User: How can a nanobody grip a surface that mixes greasy side chains, which favor burial, with polar and charged groups, which need new partners once water is displaced? The target is a DUF493 domain-containing protein from Bdellovibrionota.

Target sequence: MDNQQVQQFIDLLEQTYQWPDYYEFKFIIKIDDKFLVLDKLEGFLVTEIPSKQGNYIAVHARKLIKNTQEVVDVYQTMSTIKGIISL

Starting nanobody: QVQLQESGGGLVQAGGSLRLSCAASGNISSFNAMGWYRQAPGKERELVASINRAGITDYADSVKGRFTISRDNAKNTVYLQMNSLKPEDTAVYYCAALDISWDSGEDTFDDLKYYWGQGTQVTVSS

Backbone model:
């Protein structure tokens, strides 16, 4: 991640949220690979939304977040998954 | 009407660098993500790099450490910096903008709906 882009995101989060608060992460991956995502979301409230054509799955993960860095950390962890699209 | 215009492709020797640009006619911050895909002859189009609204980037394994995606919201442009190019990187590179339309209640979505540029050829000679 570009440091300037991460700082812009941090600034937006601080303007939008008053921590602690719930944050919902959204990820998309090919359906055959969904457990790469699900295995990293222990402790989240997870909703799975398959695509109409059945090729992809959207994973919505909600958790009580204590601060902005926790959000950034989740995105960074999830970005290690091959083929993931972070929304 | 979203239009994506790519530039920066061309012929380069192995080990060289190119920078692709994608200018959008719409506000790029309105898309869920933007990115670059590539397609070599006889192969499926594959994700090269993506960047979402938060600035979170994802890369194909084959380009990690060599390619960098970035965006400039003020210029309404997404870039792909391509370093240490290899002949295997030869392909048509497409800029893409992802707009996901959820059904009411978010019960499902279409497969990934992309707006695409026309593509720009990158050729890496050995």
């Amino acid at each position: 991640m570009d440091n300037q882009q991460v700082q812009q995101f941090i600034d937006l989060l601080e303007q939008t949220y008053q921590w602690p608060d719930y944050y919902e992460f959204k990820f998309i991956i090919k359906i055959d690979d969904k457990f790469l995502v699900l295995d990293k979301l222990e402790g989240f409230l997870v909703t799975e939304i398959p695509s109409k054509q059945g090729n992809y799955i959207a994973v919505h993960a909600r958790k009580l977040i204590k601060n902005t860095q926790e959000v950034v950390d989740v995105y960074q962890t999830m970005s290690t998954i091959k083929g993931i699209i972070s929304l | 009407q979203v239009q994506l215009q790519e530039s920066g492709g061309g012929l380069v020797q192995a080990g060289g660098s190119l920078r692709l640009s994608c200018a959008a006619s719409g506000n790029i911050s309105s898309f869920n993500a933007m990115g670059w895909y590539r397609q070599a002859p006889g192969k499926e189009r594959e994700l090269v790099a993506s960047i979402n609204r938060a600035g979170i980037t994802d890369y194909a394994d084959s380009v990690k450490g060599r390619f960098t995606i970035s965006r400039d919201n003020a210029k309404n442009t997404v870039y792909l910096q391509m370093n240490s190019l290899k002949p295997e990187d030869t392909a048509v590179y497409y800029c893409a903008a992802l707009d996901i339309s959820w059904d009411s209640g978010e019960d499902t979505f279409d497969d990934l709906k992309y707006y695409w540029g026309q593509g720009t050829q990158v050729t890496v000679s050995s």

Model: Every structure and change in binding discussed here is computed, and none is measured. Numbering is sequential along each chain, with no antibody scheme. Each mutant is made from and compared with the reference, the best design so far. That is initially the starting nanobody, which has no reliable placement on the target.

User: What do N52→T, A54→I and I56→V do in the binder's CDR2 loop?

Model: Together they are predicted to be neutral, so the reference stays. All three new side chains branch close to the backbone, but the binder's placement remains uncertain, leaving no contacts to interpret.

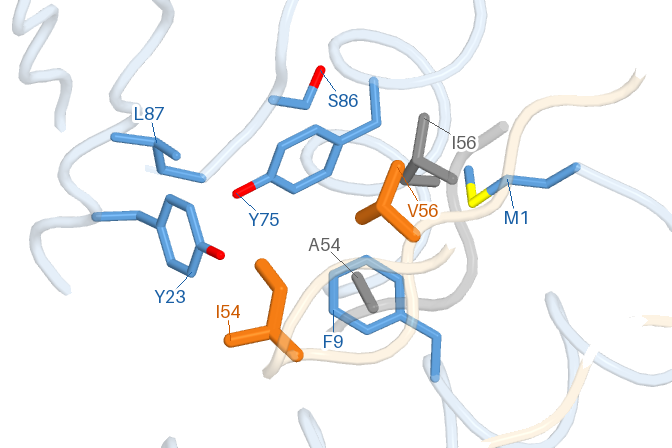
I56→V and A54→I near target F9 and Y75, with old side chains gray, new ones orange and target residues blue. These views use one predicted model apiece and draw its polar contacts as dashes; a bond that most other predictions lack is treated as absent in the text.

User: What about G55→Y and I56→L in CDR2, with D111→L in CDR3?

Model: This mutant is disfavored by the calculation and dropped. It adds hydrophobic bulk and removes a charge, but neither design docks clearly enough to show why that fares worse.

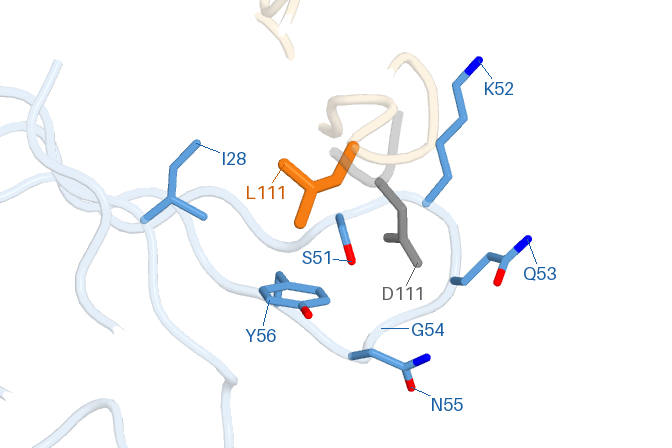
D111→L beside target S51, Q53, N55 and Y56.

User: And D110→E in CDR3?

Model: Predicted binding is about the same, and the mutation is not kept. The longer acid does have identifiable contacts, a salt bridge with target K52 and a hydrogen bond to target Q53, yet they bring no overall gain.

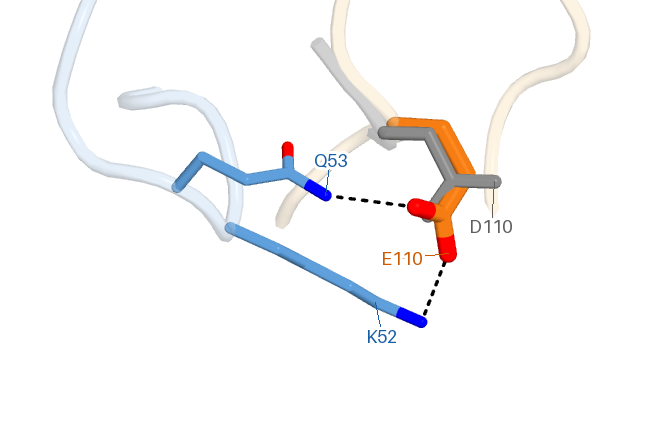
D110→E with target K52 and Q53.

User: How do N52→R, A54→H and G55→V fare?

Model: They are predicted to impair binding and are discarded. Each enlarges a CDR2 residue, though without a trustworthy structure, crowding is only a guess.

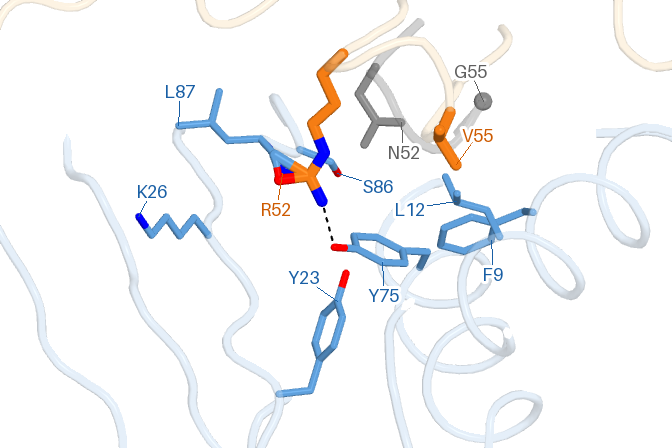
N52→R and G55→V near target F9, Y75 and S86.

User: What happens with E106→T in CDR3?

Model: It is predicted to be neutral, so E106 stays. The shorter, uncharged threonine only grazes target K52.

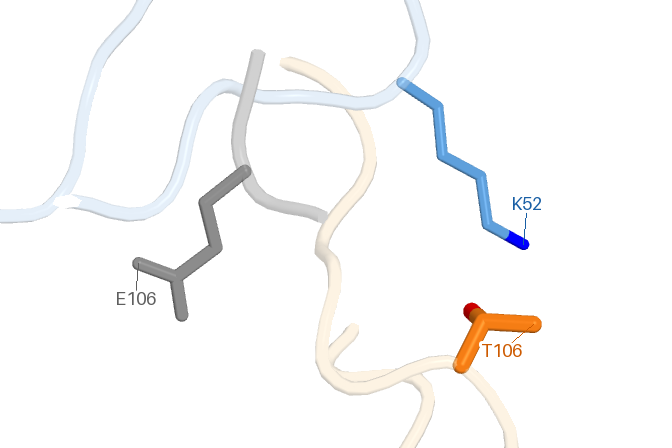
E106→T by target K52, with the old binder overlaid on the new pose.

User: And T108→R, further along that loop?

Model: The calculation shows no real preference, and T108 remains. A long, positive side chain leaves the docking as uncertain as before.

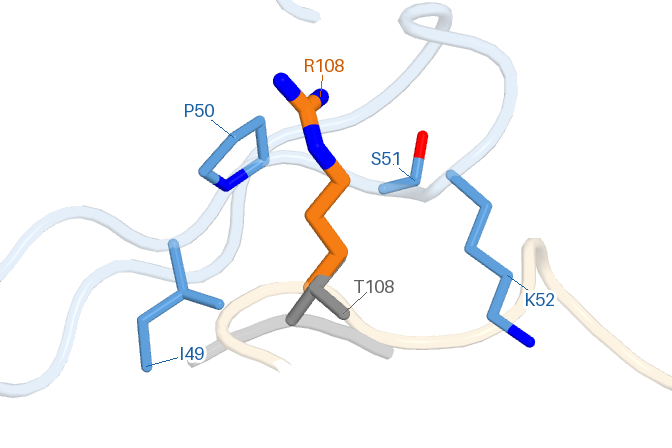
T108→R near target I49, P50, S51 and K52.

User: What does A54→I do alone?

Model: It is predicted to improve binding and becomes the reference. The binder now has a definite placement, with I54 against F9 and Y75 of the target's helices. Isoleucine probably covers these aromatic rings better than alanine's methyl can. The same mutation brings no gain alongside N52→T and I56→V, suggesting that those companions offset it.

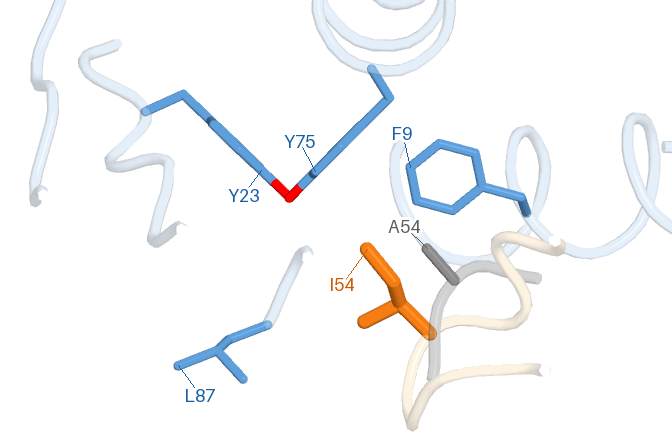
A54→I with target F9, Y23, Y75 and L87.

User: From there, what about D103→I in CDR3?

Model: The predicted effect is neutral, and D103 is retained. Its salt bridge with target K52 gives way to a glancing contact, binder T108 loses a hydrogen bond to that lysine's backbone, and binder W102 and F109 leave target I49. These contacts seem dispensable here.

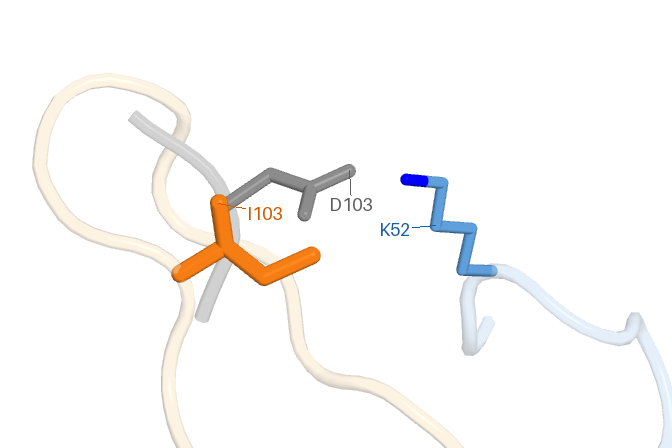
D103→I beside target K52.

User: How about N32→K in CDR1, G55→I in CDR2 and D107→I in CDR3?

Model: The set is predicted to diminish binding and is left behind. In the reference, N32 rests on target L87, G55 skims target M1 and Q5, and D107 brushes target I49. The mutant cannot be placed reliably, and no single mutation can be blamed.

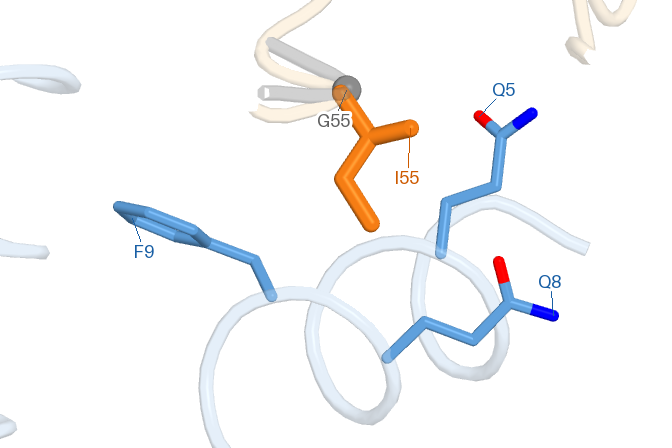
G55→I near target Q5, Q8 and F9.

User: What comes of G55→A, D110→R and D111→R?

Model: They are predicted to be strongly deleterious, so the reference stands. There, D110 forms a salt bridge with target K52, while D111 hydrogen-bonds to target S51, Q53 and N55. The mutant has no dependable docking. Reversing both charges near a lysine plausibly causes repulsion, although losing the flexible glycine may contribute.

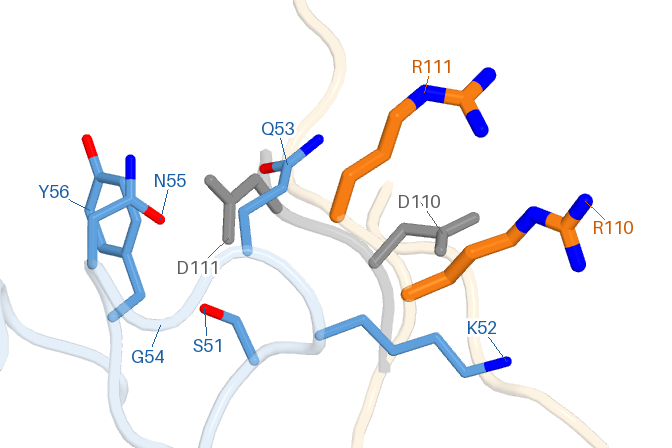
D110→R and D111→R along target S51 through Y56.

User: And W102→I with D111→H, both in CDR3?

Model: The calculation disfavors the pair, which is dropped. W102 lies against target I49 in the reference, and D111 nestles against target Q53, N55 and Y56. Placement becomes uncertain, perhaps because histidine cannot reproduce aspartate's hydrogen bonds, or because isoleucine offers less surface than tryptophan.

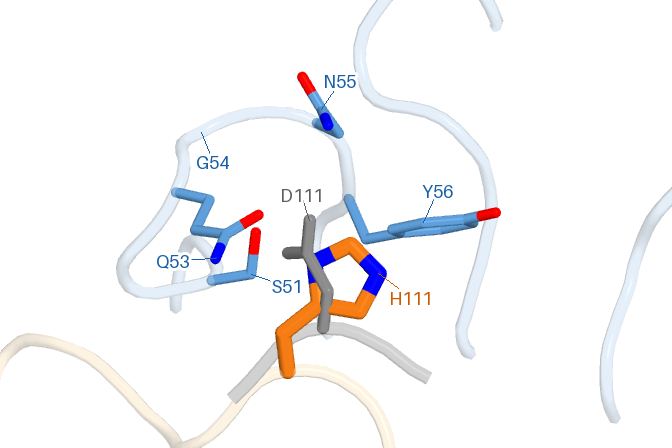
D111→H with target S51, Q53, N55 and Y56.

User: What about L98→Y, T108→E and D110→G in the same loop?

Model: This combination is predicted to impair binding and is not adopted. It replaces a leucine touching target I85, a threonine hydrogen-bonded to the backbone of target P50 and K52, and an acid paired with that lysine. With no credible mutant structure, any of these could be responsible.

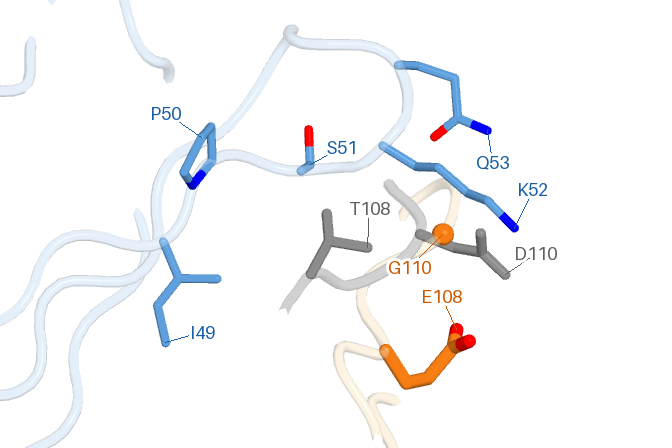
T108→E and D110→G near target P50 and K52, with the mutant overlaid on the earlier pose.

User: How does G55→D with I100→L compare?

Model: It is predicted to be deleterious and is set aside. In the reference, G55 lightly touches target M1 and Q5, and CDR3's I100 sits against target I28 and L87. The mutant's docking is unresolved, so the new charge and the altered branching are both suspects.

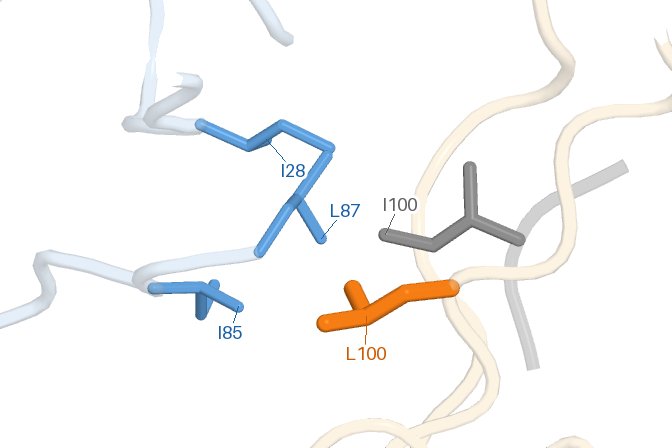
I100→L among target I28, I85 and L87.

User: And N32→D with I100→V?

Model: These are predicted to boost binding greatly, making a new reference. Their partners are unchanged: D32 meets target L87, and V100 meets target I28 and L87. Elsewhere, binder T57 and Y59 gain hydrogen bonds to target Q5, while binder L112 leaves target I85. The smaller valine might let the binder settle differently, but its effect cannot be separated from that of the new acid.

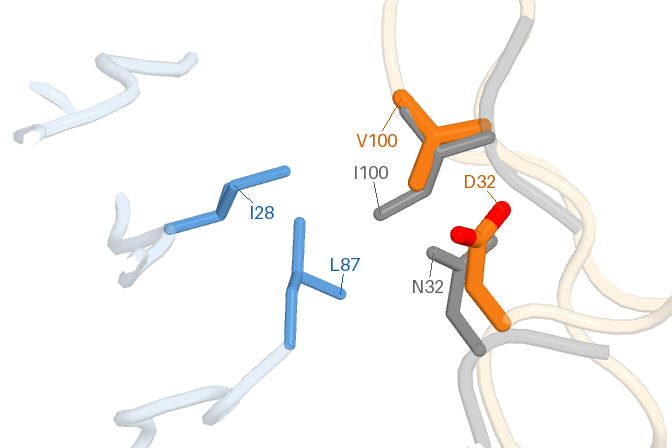
I100→V and N32→D with target I28 and L87.

User: What does I56→V do by itself?

Model: It is predicted to be neutral, so I56 stays. Valine gives up target M1 but keeps target F9 and Y75, suggesting that the extra carbon adds little.

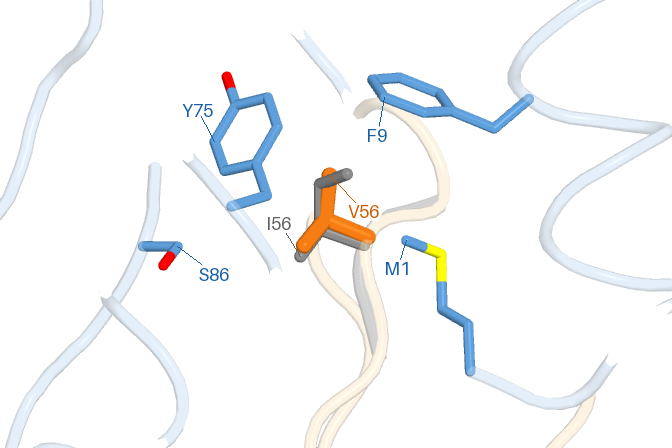
I56→V near target M1, F9 and Y75.

User: And D111→Q by itself?

Model: Binding is predicted to diminish, and the aspartate is kept. Its hydrogen bonds to target S51, Q53 and N55 vanish, and glutamine finds no stable partner. Binder T108 also loses its bonds to the target backbone, and new contacts from binder W102 and F109 do not compensate. A short carboxylate seems to suit this target loop better than a longer, neutral amide.

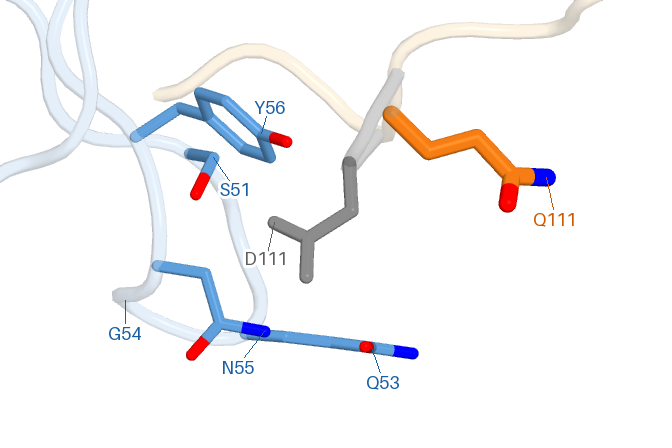
D111→Q beside target S51, Q53 and N55.

User: What happens with L98→M and F109→D in CDR3?

Model: The mutant is heavily disfavored by the calculation and discarded. Methionine still touches target I85, as leucine does. However, F109 spreads across target I28, I49, S51, Y56, I57 and A58 and pairs backbone to backbone with target K52, whereas D109 makes only a backbone hydrogen bond to target Q53. The binder shifts, and its T108 loses hold of the target backbone. Removing the ring from this largely hydrophobic patch is the likelier cause, though it is not isolated.

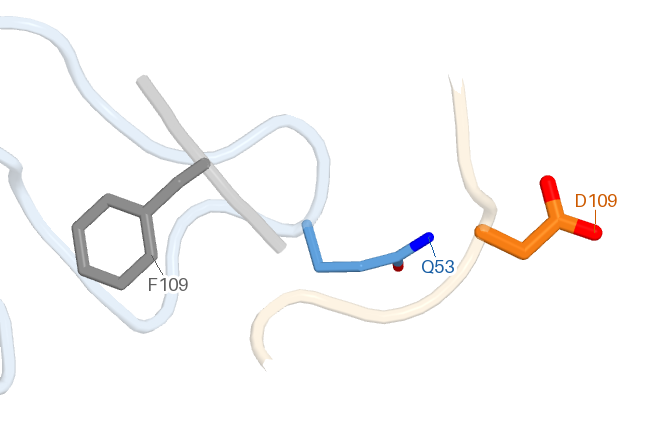
F109→D by target Q53, with the old binder overlaid on the new pose.

User: How about L98→K, D103→S and L112→F, all in CDR3?

Model: They are predicted to impair binding severely, and the reference holds. Unlike leucine, K98 hardly reaches target I85, and S103 gives up the salt bridge with target K52. F112 keeps target I28 and Y56 and adds I85. Despite some gains elsewhere, binder I56 leaves target F9, and binder T57 and Y59 lose target Q5. A charge at a greasy contact may be costly, but the larger ring could also displace the binder.

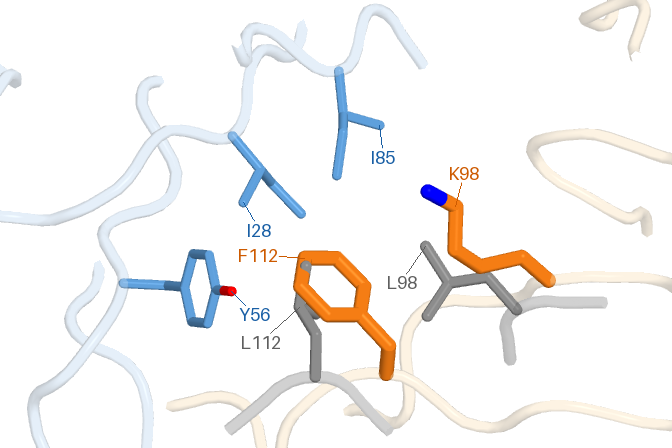
L112→F and L98→K with target I28, Y56 and I85.

User: What about I56→V and D58→I in CDR2, with D107→N in CDR3?

Model: This set is predicted to be beneficial and becomes the reference. D58 merely skims target S79, whereas I58 packs against target I84. V56 keeps target F9 and Y75, and N107, like the aspartate, just brushes target I49. Binder E106 gains a salt bridge with target K52, and binder W102 moves from target I49 to A58. Since I56→V alone is neutral, the hydrophobic contact at 58 is a plausible explanation, though D107→N may share the credit.

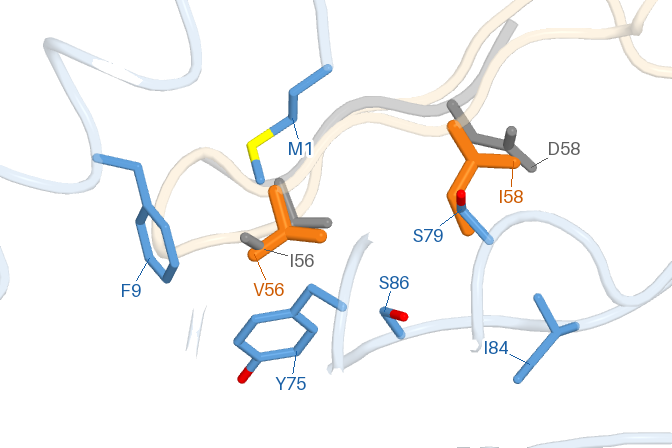
I56→V and D58→I near target F9, Y75, S79 and I84.

User: Which design is best overall?

Model: The one carrying N32→D, A54→I, I56→V, D58→I, I100→V and D107→N. It is predicted to bind far better than the start, with a confidently modelled interface.

Its sequence: QVQLQESGGGLVQAGGSLRLSCAASGNISSFDAMGWYRQAPGKERELVASINRIGVTIYADSVKGRFTISRDNAKNTVYLQMNSLKPEDTAVYYCAALDVSWDSGENTFDDLKYYWGQGTQVTVSS

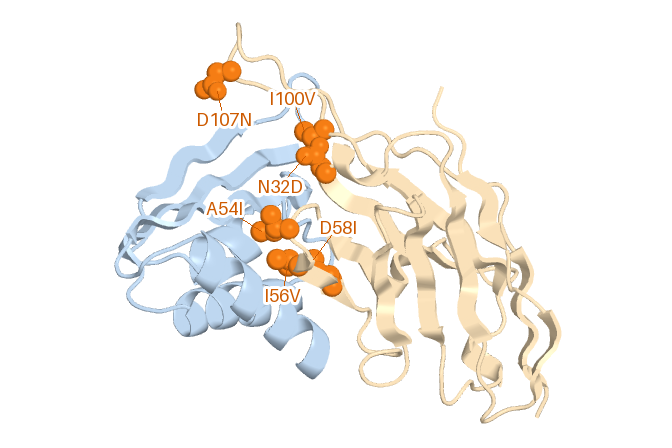
The final complex, with the target pale blue, the binder pale orange and side chains that differ from the start as orange spheres.

User: So what does this target want from a binder?

Model: The predictions favor aliphatic side chains on its hydrophobic patches. In CDR2, that means I54 on target F9, valine or isoleucine at 56 on target F9 and Y75, and I58 on target I84. In CDR3, L98, V100 and L112 cover target I85, L87, I28 and Y56, while the aromatic F109 lies across the target's strands.

Around these, the predictions favor well-matched polar groups. Binder D111 and T108 hydrogen-bond along target P50 to N55, binder T57 and Y59 hold target Q5, and binder N52 meets the backbone of target S86. Acids at binder 103 and 106 pair with target K52, although each appears individually replaceable in earlier designs.

The calculation argues against replacing binder D111. With less certainty, because the mutations come in groups, it also disfavors a charge at binder 98 or 109, arginines at 110 and 111, and any of the side chains tried in place of G55.